# Substitutions in a nanobody against a YCII-related domain

The target was a bacterial YCII-related domain-containing protein.

Target sequence: MNTFAFLYTYDPNNPAIAEIRPRHRDFCSKLKEDGVVVGTGPFTDGDGGALLVVRLPEPSTLADAVAIMDRDPFYAEGALTGRTAHTWNPVINIFSD

Starting nanobody: QVQLQESGGGLVQPGGSLRLSCAASGFLFEDFFMYWVRQAPEKGLEWVSTILAFIDKTYYADSVKGRFTVSRDNAKNTLYLQMNSLKPEDAAQYYCAKREGGSPYIRDLYRGQGTQVTVSS

Folding the sequences together gives this model.
């Protein structure tokens, strides 16, 4: 499995975020059932935004992860003010071997 | 109840072709990555191919690349493997598989009963 990290930015007071969040959670739950989602959730320090950690079968690429995550309702419906994506090596973790 | 049922195996000569099918039920097939894996006698389980959900992307083991083509028909809940230019090394029990948990290992994939492919002159 190759691992990828996504950092979302958004205005936490944007009412579209609250409206879209149930559909975003449904999307993440489907990916979790397929073992794609390692963990997703909002930052709670008051600035808004979220960390999403996902993994895909080898030999997947960052472009493949981006293509899947483009289907996230937060991204697809234009609610994010920014998104960055990285290939990530989880050298020390509790979710893989 | 998740069920995967493979079919289309048989005996072929080297250079021949087979098309395997996998009928899926008990889950929302279109939302799952699907896998083909195989096991030859006295060998471990070998990954063959993956087809992603949500995007049009497929992956192949180097040993089969260019000879095998994985596809899916989400309307029929069916996964396929077209196997061309078959070699004696391709002889194995072939399994359709899906992930059912957090394990990253192919040995932990949920598999059907498999279909036998035999390649001999």
């Amino acid at each position: 499995m190759n691992t990828f990290a996504f950092l979302y930015t958004y205005d936490p007071n944007n009412p579209a975020i609250a409206e879209i969040r149930p559909r975003h959670r449904d999307f993440c739950s489907k990916l979790k059932e397929d073992g794609v989602v390692v963990g997703t959730g909002p930052f709670t320090d008051g600035d808004g935004g979220a960390l999403l950690v996902v993994r895909l079968p080898e030999p997947s690429t960052l472009a493949d992860a981006v293509a899947i995550m483009d289907r996230d309702p937060f991204y697809a419906e234009g609610a994010l003010t920014g998104r960055t994506a990285h290939t990530w090596n989880p050298v020390i973790n509790i979710f893989s071997d | 109840q998740v069920q995967l049922q493979e079919s289309g195996g048989g005996l072929v000569q080297p250079g021949g072709s087979l098309r395997l099918s996998c009928a899926a039920s008990g889950f929302l097939f279109e939302d799952f990555f699907m896998y083909w894996v195989r096991q030859a006698p006295e060998k471990g389980l070998e990954w063959v191919s993956t087809i992603l959900a949500f995007i049009d992307k497929t992956y192949y083991a180097d040993s089969v690349k260019g000879r095998f083509t994985v596809s899916r028909d989400n309307a029929k809940n069916t996964l396929y493997l077209q196997m061309n230019s078959l070699k004696p090394e391709d002889a194995a029990q072939y399994y359709c598989a899906k992930r059912e948990g957090g394990s990253p290992y192919i040995r932990d994939l949920y598999r059907g009963q498999g279909t036998q492919v035999t390649v001999s002159s």

All structures and binding changes described here were computed predictions, not experimental observations.

## Round 1

Asp31Tyr + Lys57Tyr — predicted call: far worse than the starting design, the first baseline. The binder's Asp31 (CDR1) had formed a salt bridge with target Lys30, and its Lys57 (CDR2) with target Asp64. The variant could not be placed reliably, perhaps because neutral tyrosine cannot replace either charge.

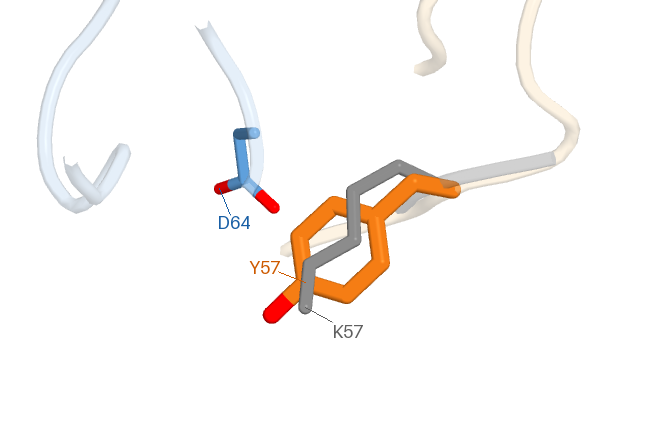
Lys57Tyr is overlaid on the baseline pose near target Asp64, with the old side chain gray, the new one orange and the target blue. Each close-up shows one of several predicted models, with close polar atoms joined by dashes; the text goes by what most predictions agree on, which may be fewer bonds.

## Round 2

When Phe54Ile + Arg107Pro was applied, predicted binding weakened sharply. The binder's Phe54 had rested against target Leu31 and Arg71, while its Arg107 had no lasting contact. No dependable pose emerged; losing the ring or constraining CDR3 with proline could have been responsible.

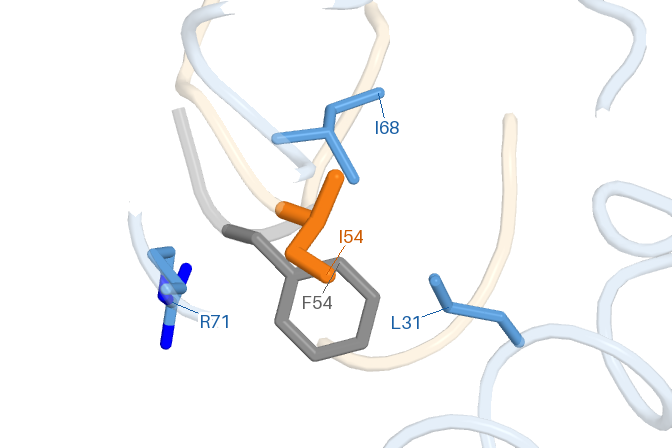
Phe54Ile is shown with target Leu31, Ile68 and Arg71.

## Round 3

The Phe33His + Phe54Gly + Asp108Glu variant was predicted to lose much affinity. The binder's Phe33 had lain against target Asp34, Val36, Leu56, Pro57 and Ile68, whereas its Asp108 had no steady partner. The new pose was uncertain, but polar histidine and tiny glycine probably covered this largely nonpolar surface poorly.

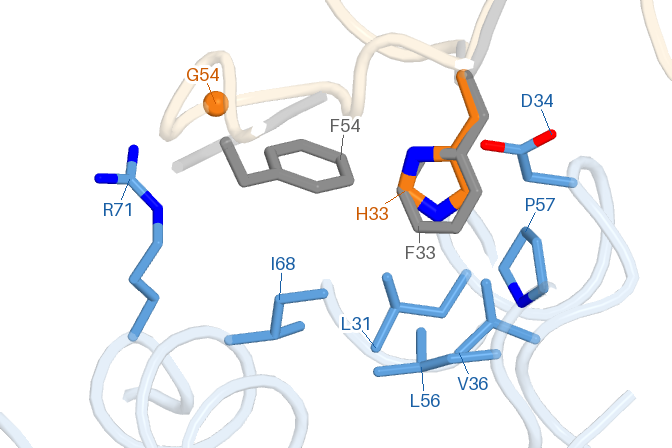
Phe33His + Phe54Gly is overlaid on the baseline pose near target Leu31, Val36, Leu56 and Ile68.

## Round 4

With Phe32Tyr + Tyr59Trp, the modelled nanobody appeared to bind far less tightly. Its Phe32 had touched target Glu33 and Asp34. Its Tyr59 had met target Pro59 and Ser60 and hydrogen-bonded to target Asp64. Bulkier tryptophan lacks the hydroxyl, a possible cause, though no reliable pose supported this.

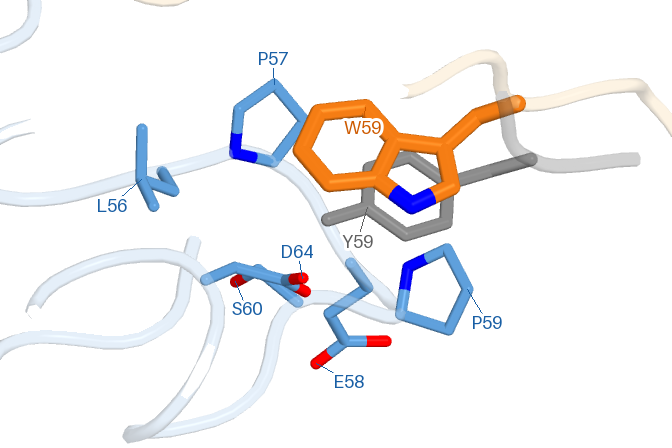
Tyr59Trp is shown with target Pro59, Ser60 and Asp64.

## Round 5

Asp31Leu + Arg99Asn + Tyr105Phe — predicted call: worse. In CDR3, Arg99 had touched target Met1, and Tyr105 had touched target Asp97. The new contacts were unresolved, but leucine cannot keep a salt bridge to target Lys30, which may have contributed.

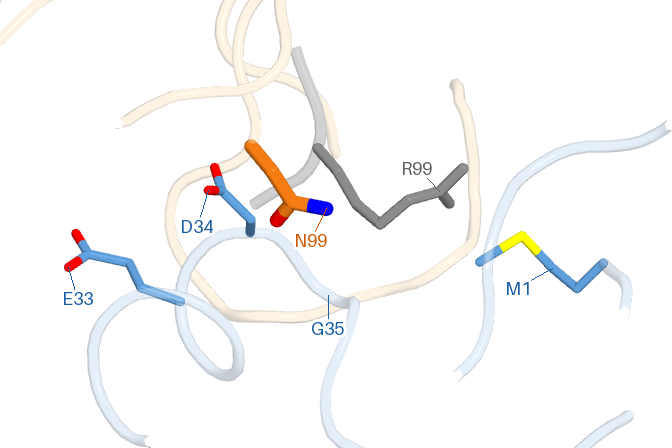
Arg99Asn is shown with target Met1, Glu33 and Asp34.

## Round 6

When Asp31Glu + Pro104Val was applied, computed binding weakened greatly, leaving no trustworthy pose. Glutamate kept the charge facing target Lys30 but lengthened the side chain, while valine replaced a rigid proline beside target Met1. Either could have disturbed the fit.

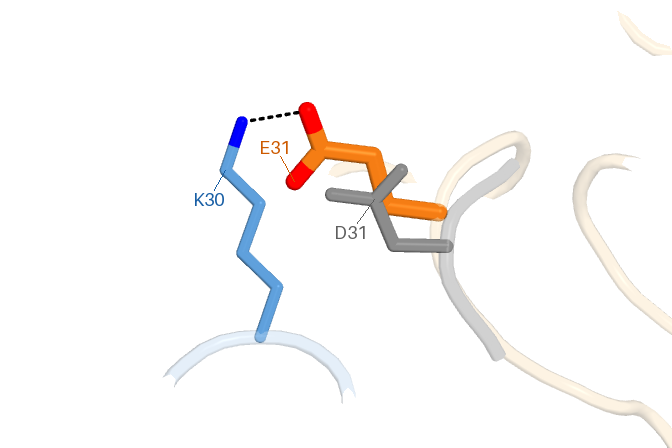
Asp31Glu is shown with target Lys30.

## Round 7

The Phe33Tyr + Phe54Tyr + Ser103Asp variant was expected to lose much affinity. The binder's Ser103 had made no steady contact, and the variant's placement was unclear. A hydroxyl at binder position 33 might have been costly to bury near target Val36 and Leu56, but no substitution was isolated.

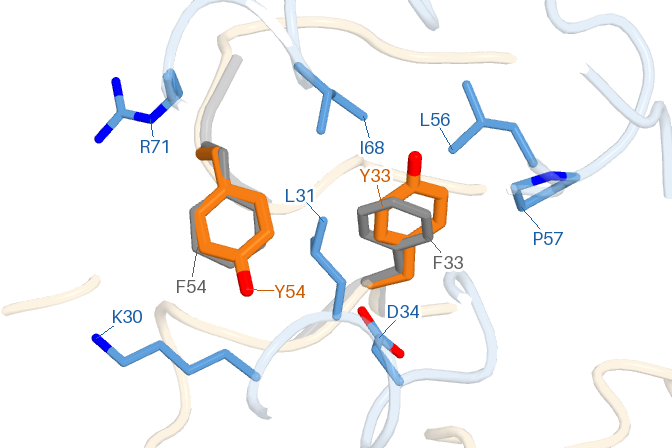
Phe33Tyr + Phe54Tyr is overlaid on the baseline pose near target Leu31, Leu56, Ile68 and Arg71.

## Round 8

With Asp31Leu + Tyr105Phe, the modelled binder appeared to hold far less tightly. Losing the charge pair with target Lys30 was again a plausible cause. Round 5, which also included Arg99Asn, had fared less badly, but without reliable poses the contacts could not explain why.

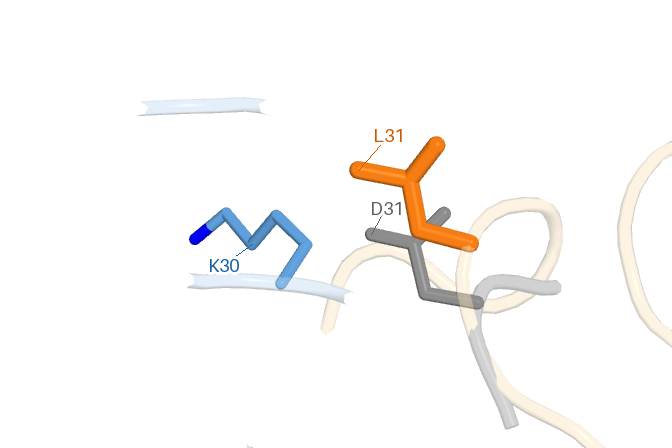
Asp31Leu is shown with target Lys30.

## Round 9

Phe33Tyr + Phe54Lys — predicted call: far worse. No convincing pose was found. Both substitutions added polarity where phenylalanines had covered target Leu31, Val36 and Leu56, and lysine may also have been repelled by target Arg71.

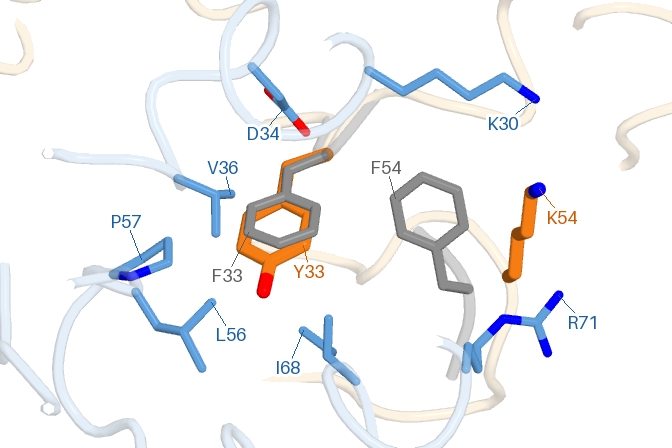
Phe33Tyr + Phe54Lys is overlaid on the baseline pose near target Val36, Leu56, Ile68 and Arg71.

## Round 10

When Asp31Lys + Gly102Asp + Tyr105Asn was applied, predicted binding fell steeply. The binder's Gly102 had made a backbone hydrogen bond to target Arg55, and its Tyr105 had leaned on target Asp97. The pose was unresolved, but a positive charge facing target Lys30 was a likely liability.

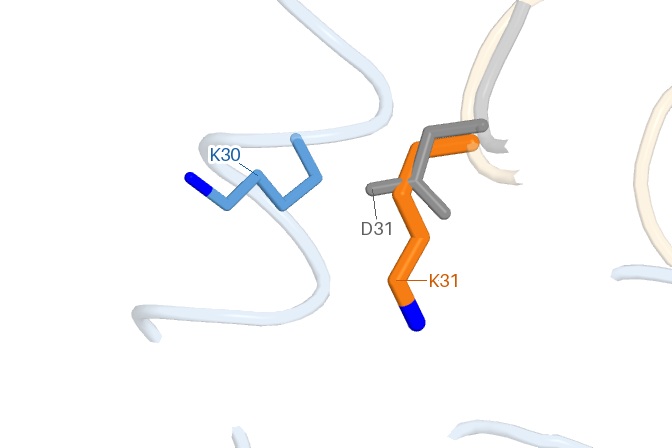
Asp31Lys is shown with target Lys30.

## Round 11

The Leu52His + Lys57Tyr + Tyr59Asn variant was predicted to suffer a large loss of affinity. The binder's Leu52 had contacted target Pro57, while its Lys57 and Tyr59 had held target Asp64. Disrupting this mix of nonpolar and polar contacts may explain why no clear pose remained.

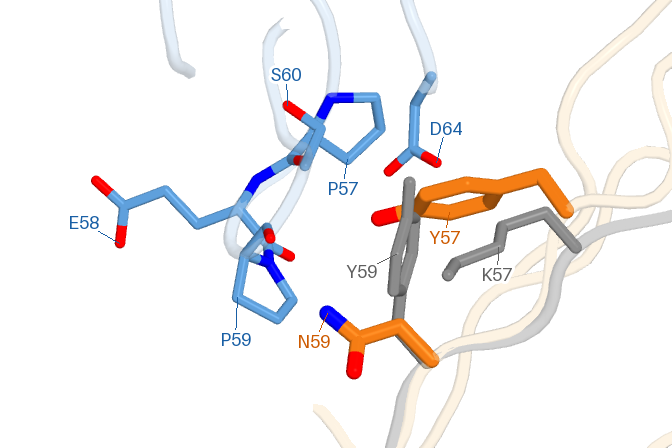
Lys57Tyr + Tyr59Asn is overlaid on the baseline pose near target Pro59, Ser60 and Asp64.

## Round 12

With Phe33Ala + Tyr105Phe, modelled binding appeared far looser. The geometry was uncertain, but alanine probably could not fill the ring's place against target Val36, Leu56 and Ile68. The hydroxyl lost near target Asp97 might also have mattered. The starting design remained the baseline.

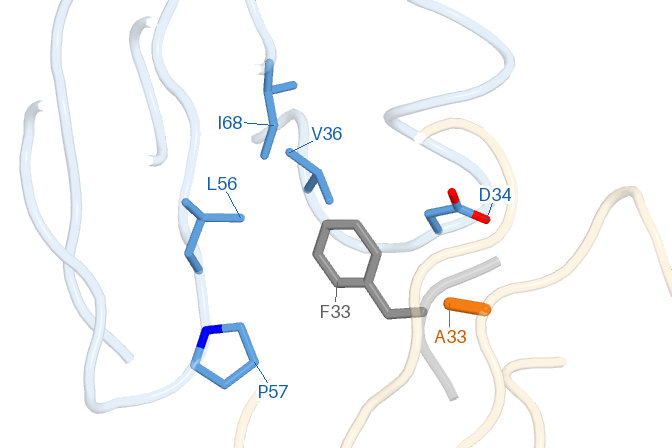
Phe33Ala is shown with target Val36, Leu56, Pro57 and Ile68.

## Round 13

Leu28Asp + Tyr105His — predicted call: better. Binder position 28 had no steady contact before or after, and its His105 only grazed target Asp97, where tyrosine had packed. The contacts therefore did not explain the gain. Both substitutions entered the new baseline.

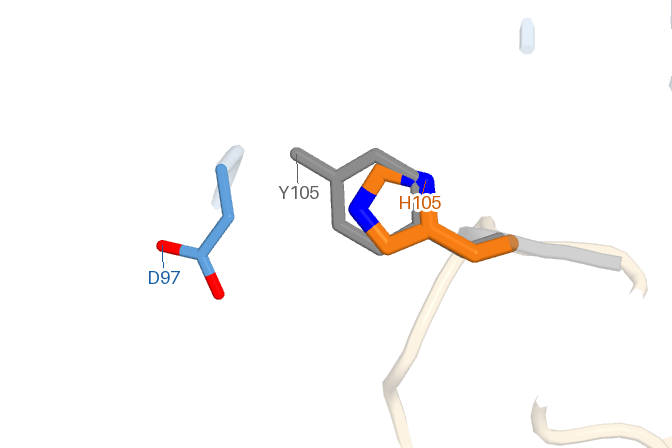
Tyr105His is shown with target Asp97.

## Round 14

When Phe32Tyr + Arg99Lys was applied, computed binding weakened. The binder's Tyr32 kept the ring's contacts and added a hydrogen bond to target Glu33. Its Lys99 still touched target Asp34, as arginine had in this baseline, but lost target Met1. Binder Thr50 and Leu52 also parted from target Pro57. These losses may have outweighed the new bond.

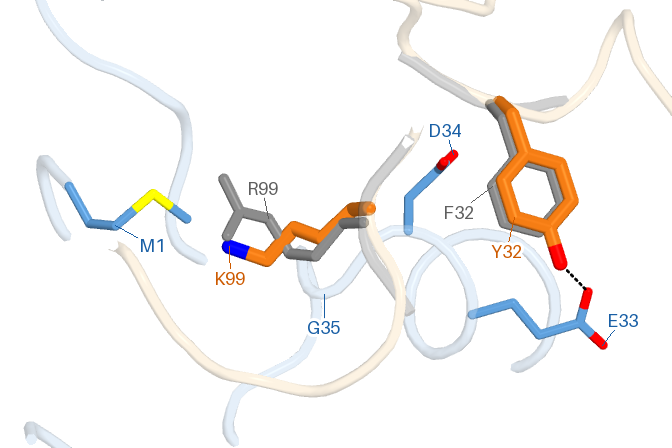
Phe32Tyr + Arg99Lys is shown with target Met1, Glu33 and Asp34.

## Round 15

The Asp31Ser + Tyr35Arg + Leu52Ile variant was expected to lose much of the baseline's affinity. The binder's Ser31 merely brushed target Lys30 and Leu31. Its Arg35 traded target Pro57 for a salt bridge with target Asp34, and its Ile52 left that proline and only skimmed target Ile68.

Elsewhere, the binder's Asp28, Phe54 and Tyr59 picked up target Lys30, Phe27 and Pro57, respectively, while its Phe33, Thr50 and Gly102 lost target Ile68, Pro57 and Arg55. New salt bridges apparently could not make up for the original fit.

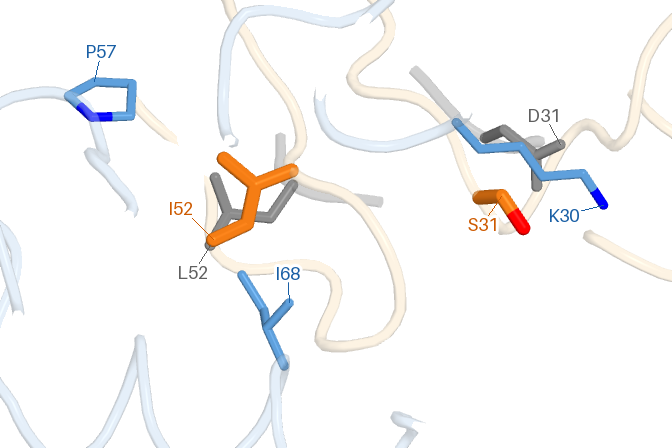
Asp31Ser + Leu52Ile is shown with target Lys30, Pro57 and Ile68.

## Round 16

With Leu52Lys + Ile55Val, the modelled nanobody appeared to bind much less tightly. Its Ile55 had nestled against target Asp64, Ala67 and Ile68. No secure pose resulted; shortening that side chain or putting a charge beside target Pro57 could have spoiled the packing.

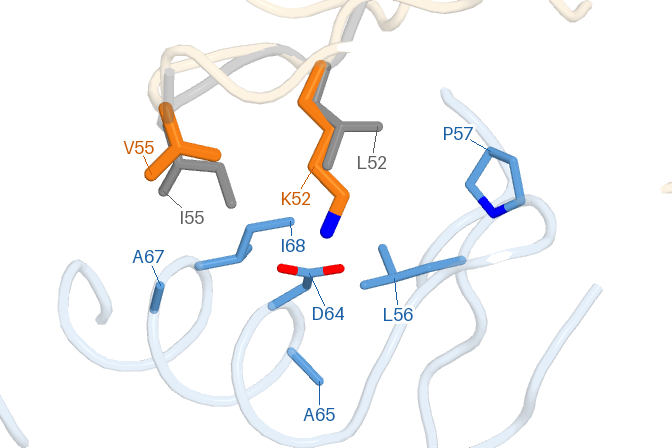
Leu52Lys + Ile55Val is overlaid on the baseline pose near target Pro57, Asp64, Ala67 and Ile68.

## Round 17

Phe32Tyr + Phe54Tyr + His105Tyr — predicted call: far better. The binder's Tyr32 hydrogen-bonded to target Glu33 and exchanged packing against target Asp34 for target Lys30. Its Tyr54 settled against target Phe27, Ile68 and Arg71, giving up phenylalanine's contact with target Leu31 and the backbone hydrogen bond to that arginine. Its restored Tyr105, like histidine, hardly reached target Asp97.

Binder Asp28 gained a salt bridge with target Lys30, and binder Tyr59 gained packing against target Pro57 and a hydrogen bond to its backbone. The binder's Phe33 and Tyr35 left that proline, and the former also left target Ile68. Phe32Tyr and Phe54Tyr had each appeared in losing variants, so any benefit probably depended on context. All three substitutions were kept.

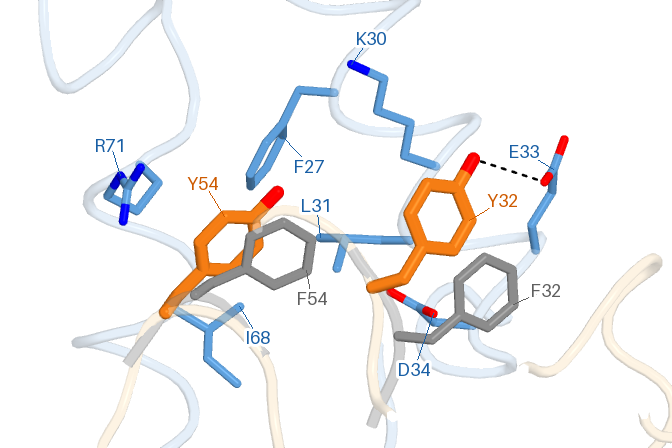
Phe32Tyr + Phe54Tyr is shown with target Phe27, Lys30, Glu33, Ile68 and Arg71.

## The final design and the target's preferences

Round 17 gave the best design, predicted to bind far better than the start and differing from it by Leu28Asp + Phe32Tyr + Phe54Tyr.

Final nanobody: QVQLQESGGGLVQPGGSLRLSCAASGFDFEDYFMYWVRQAPEKGLEWVSTILAYIDKTYYADSVKGRFTVSRDNAKNTLYLQMNSLKPEDAAQYYCAKREGGSPYIRDLYRGQGTQVTVSS

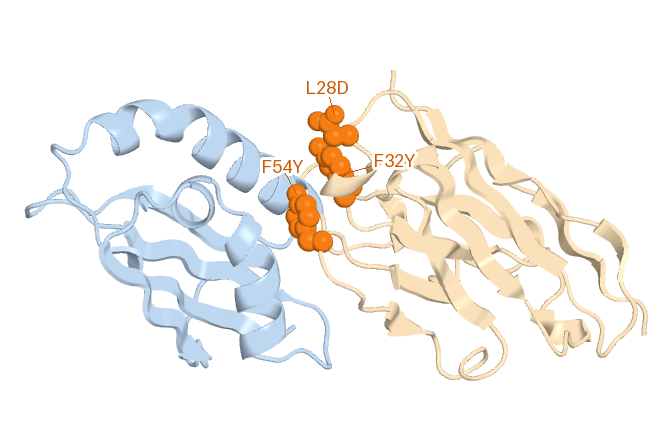
The final complex is shown with the target pale blue, the binder pale orange and side chains that differ from the start as orange spheres.

The predictions favored a nonpolar core edged by complementary charges. The core used binder Phe33 against target Val36 and Leu56, binder Leu52 against target Pro57, and binder Ile55 against target Ala67 and Ile68. Acids at binder positions 28 and 31 paired with target Lys30, and binder Lys57 with target Asp64. Tyrosines suited binder positions 32 and 59, where they both packed and hydrogen-bonded, and position 54, against target Phe27, Ile68 and Arg71.

The predictions argued against replacing the binder's Asp31, even with glutamate, or its Lys57 or Tyr59. They also disfavored a smaller or more polar residue at binder position 33, a nonaromatic one at 54, and a polar or differently branched one at 52. Because substitutions always came in groups, these preferences remained inferences.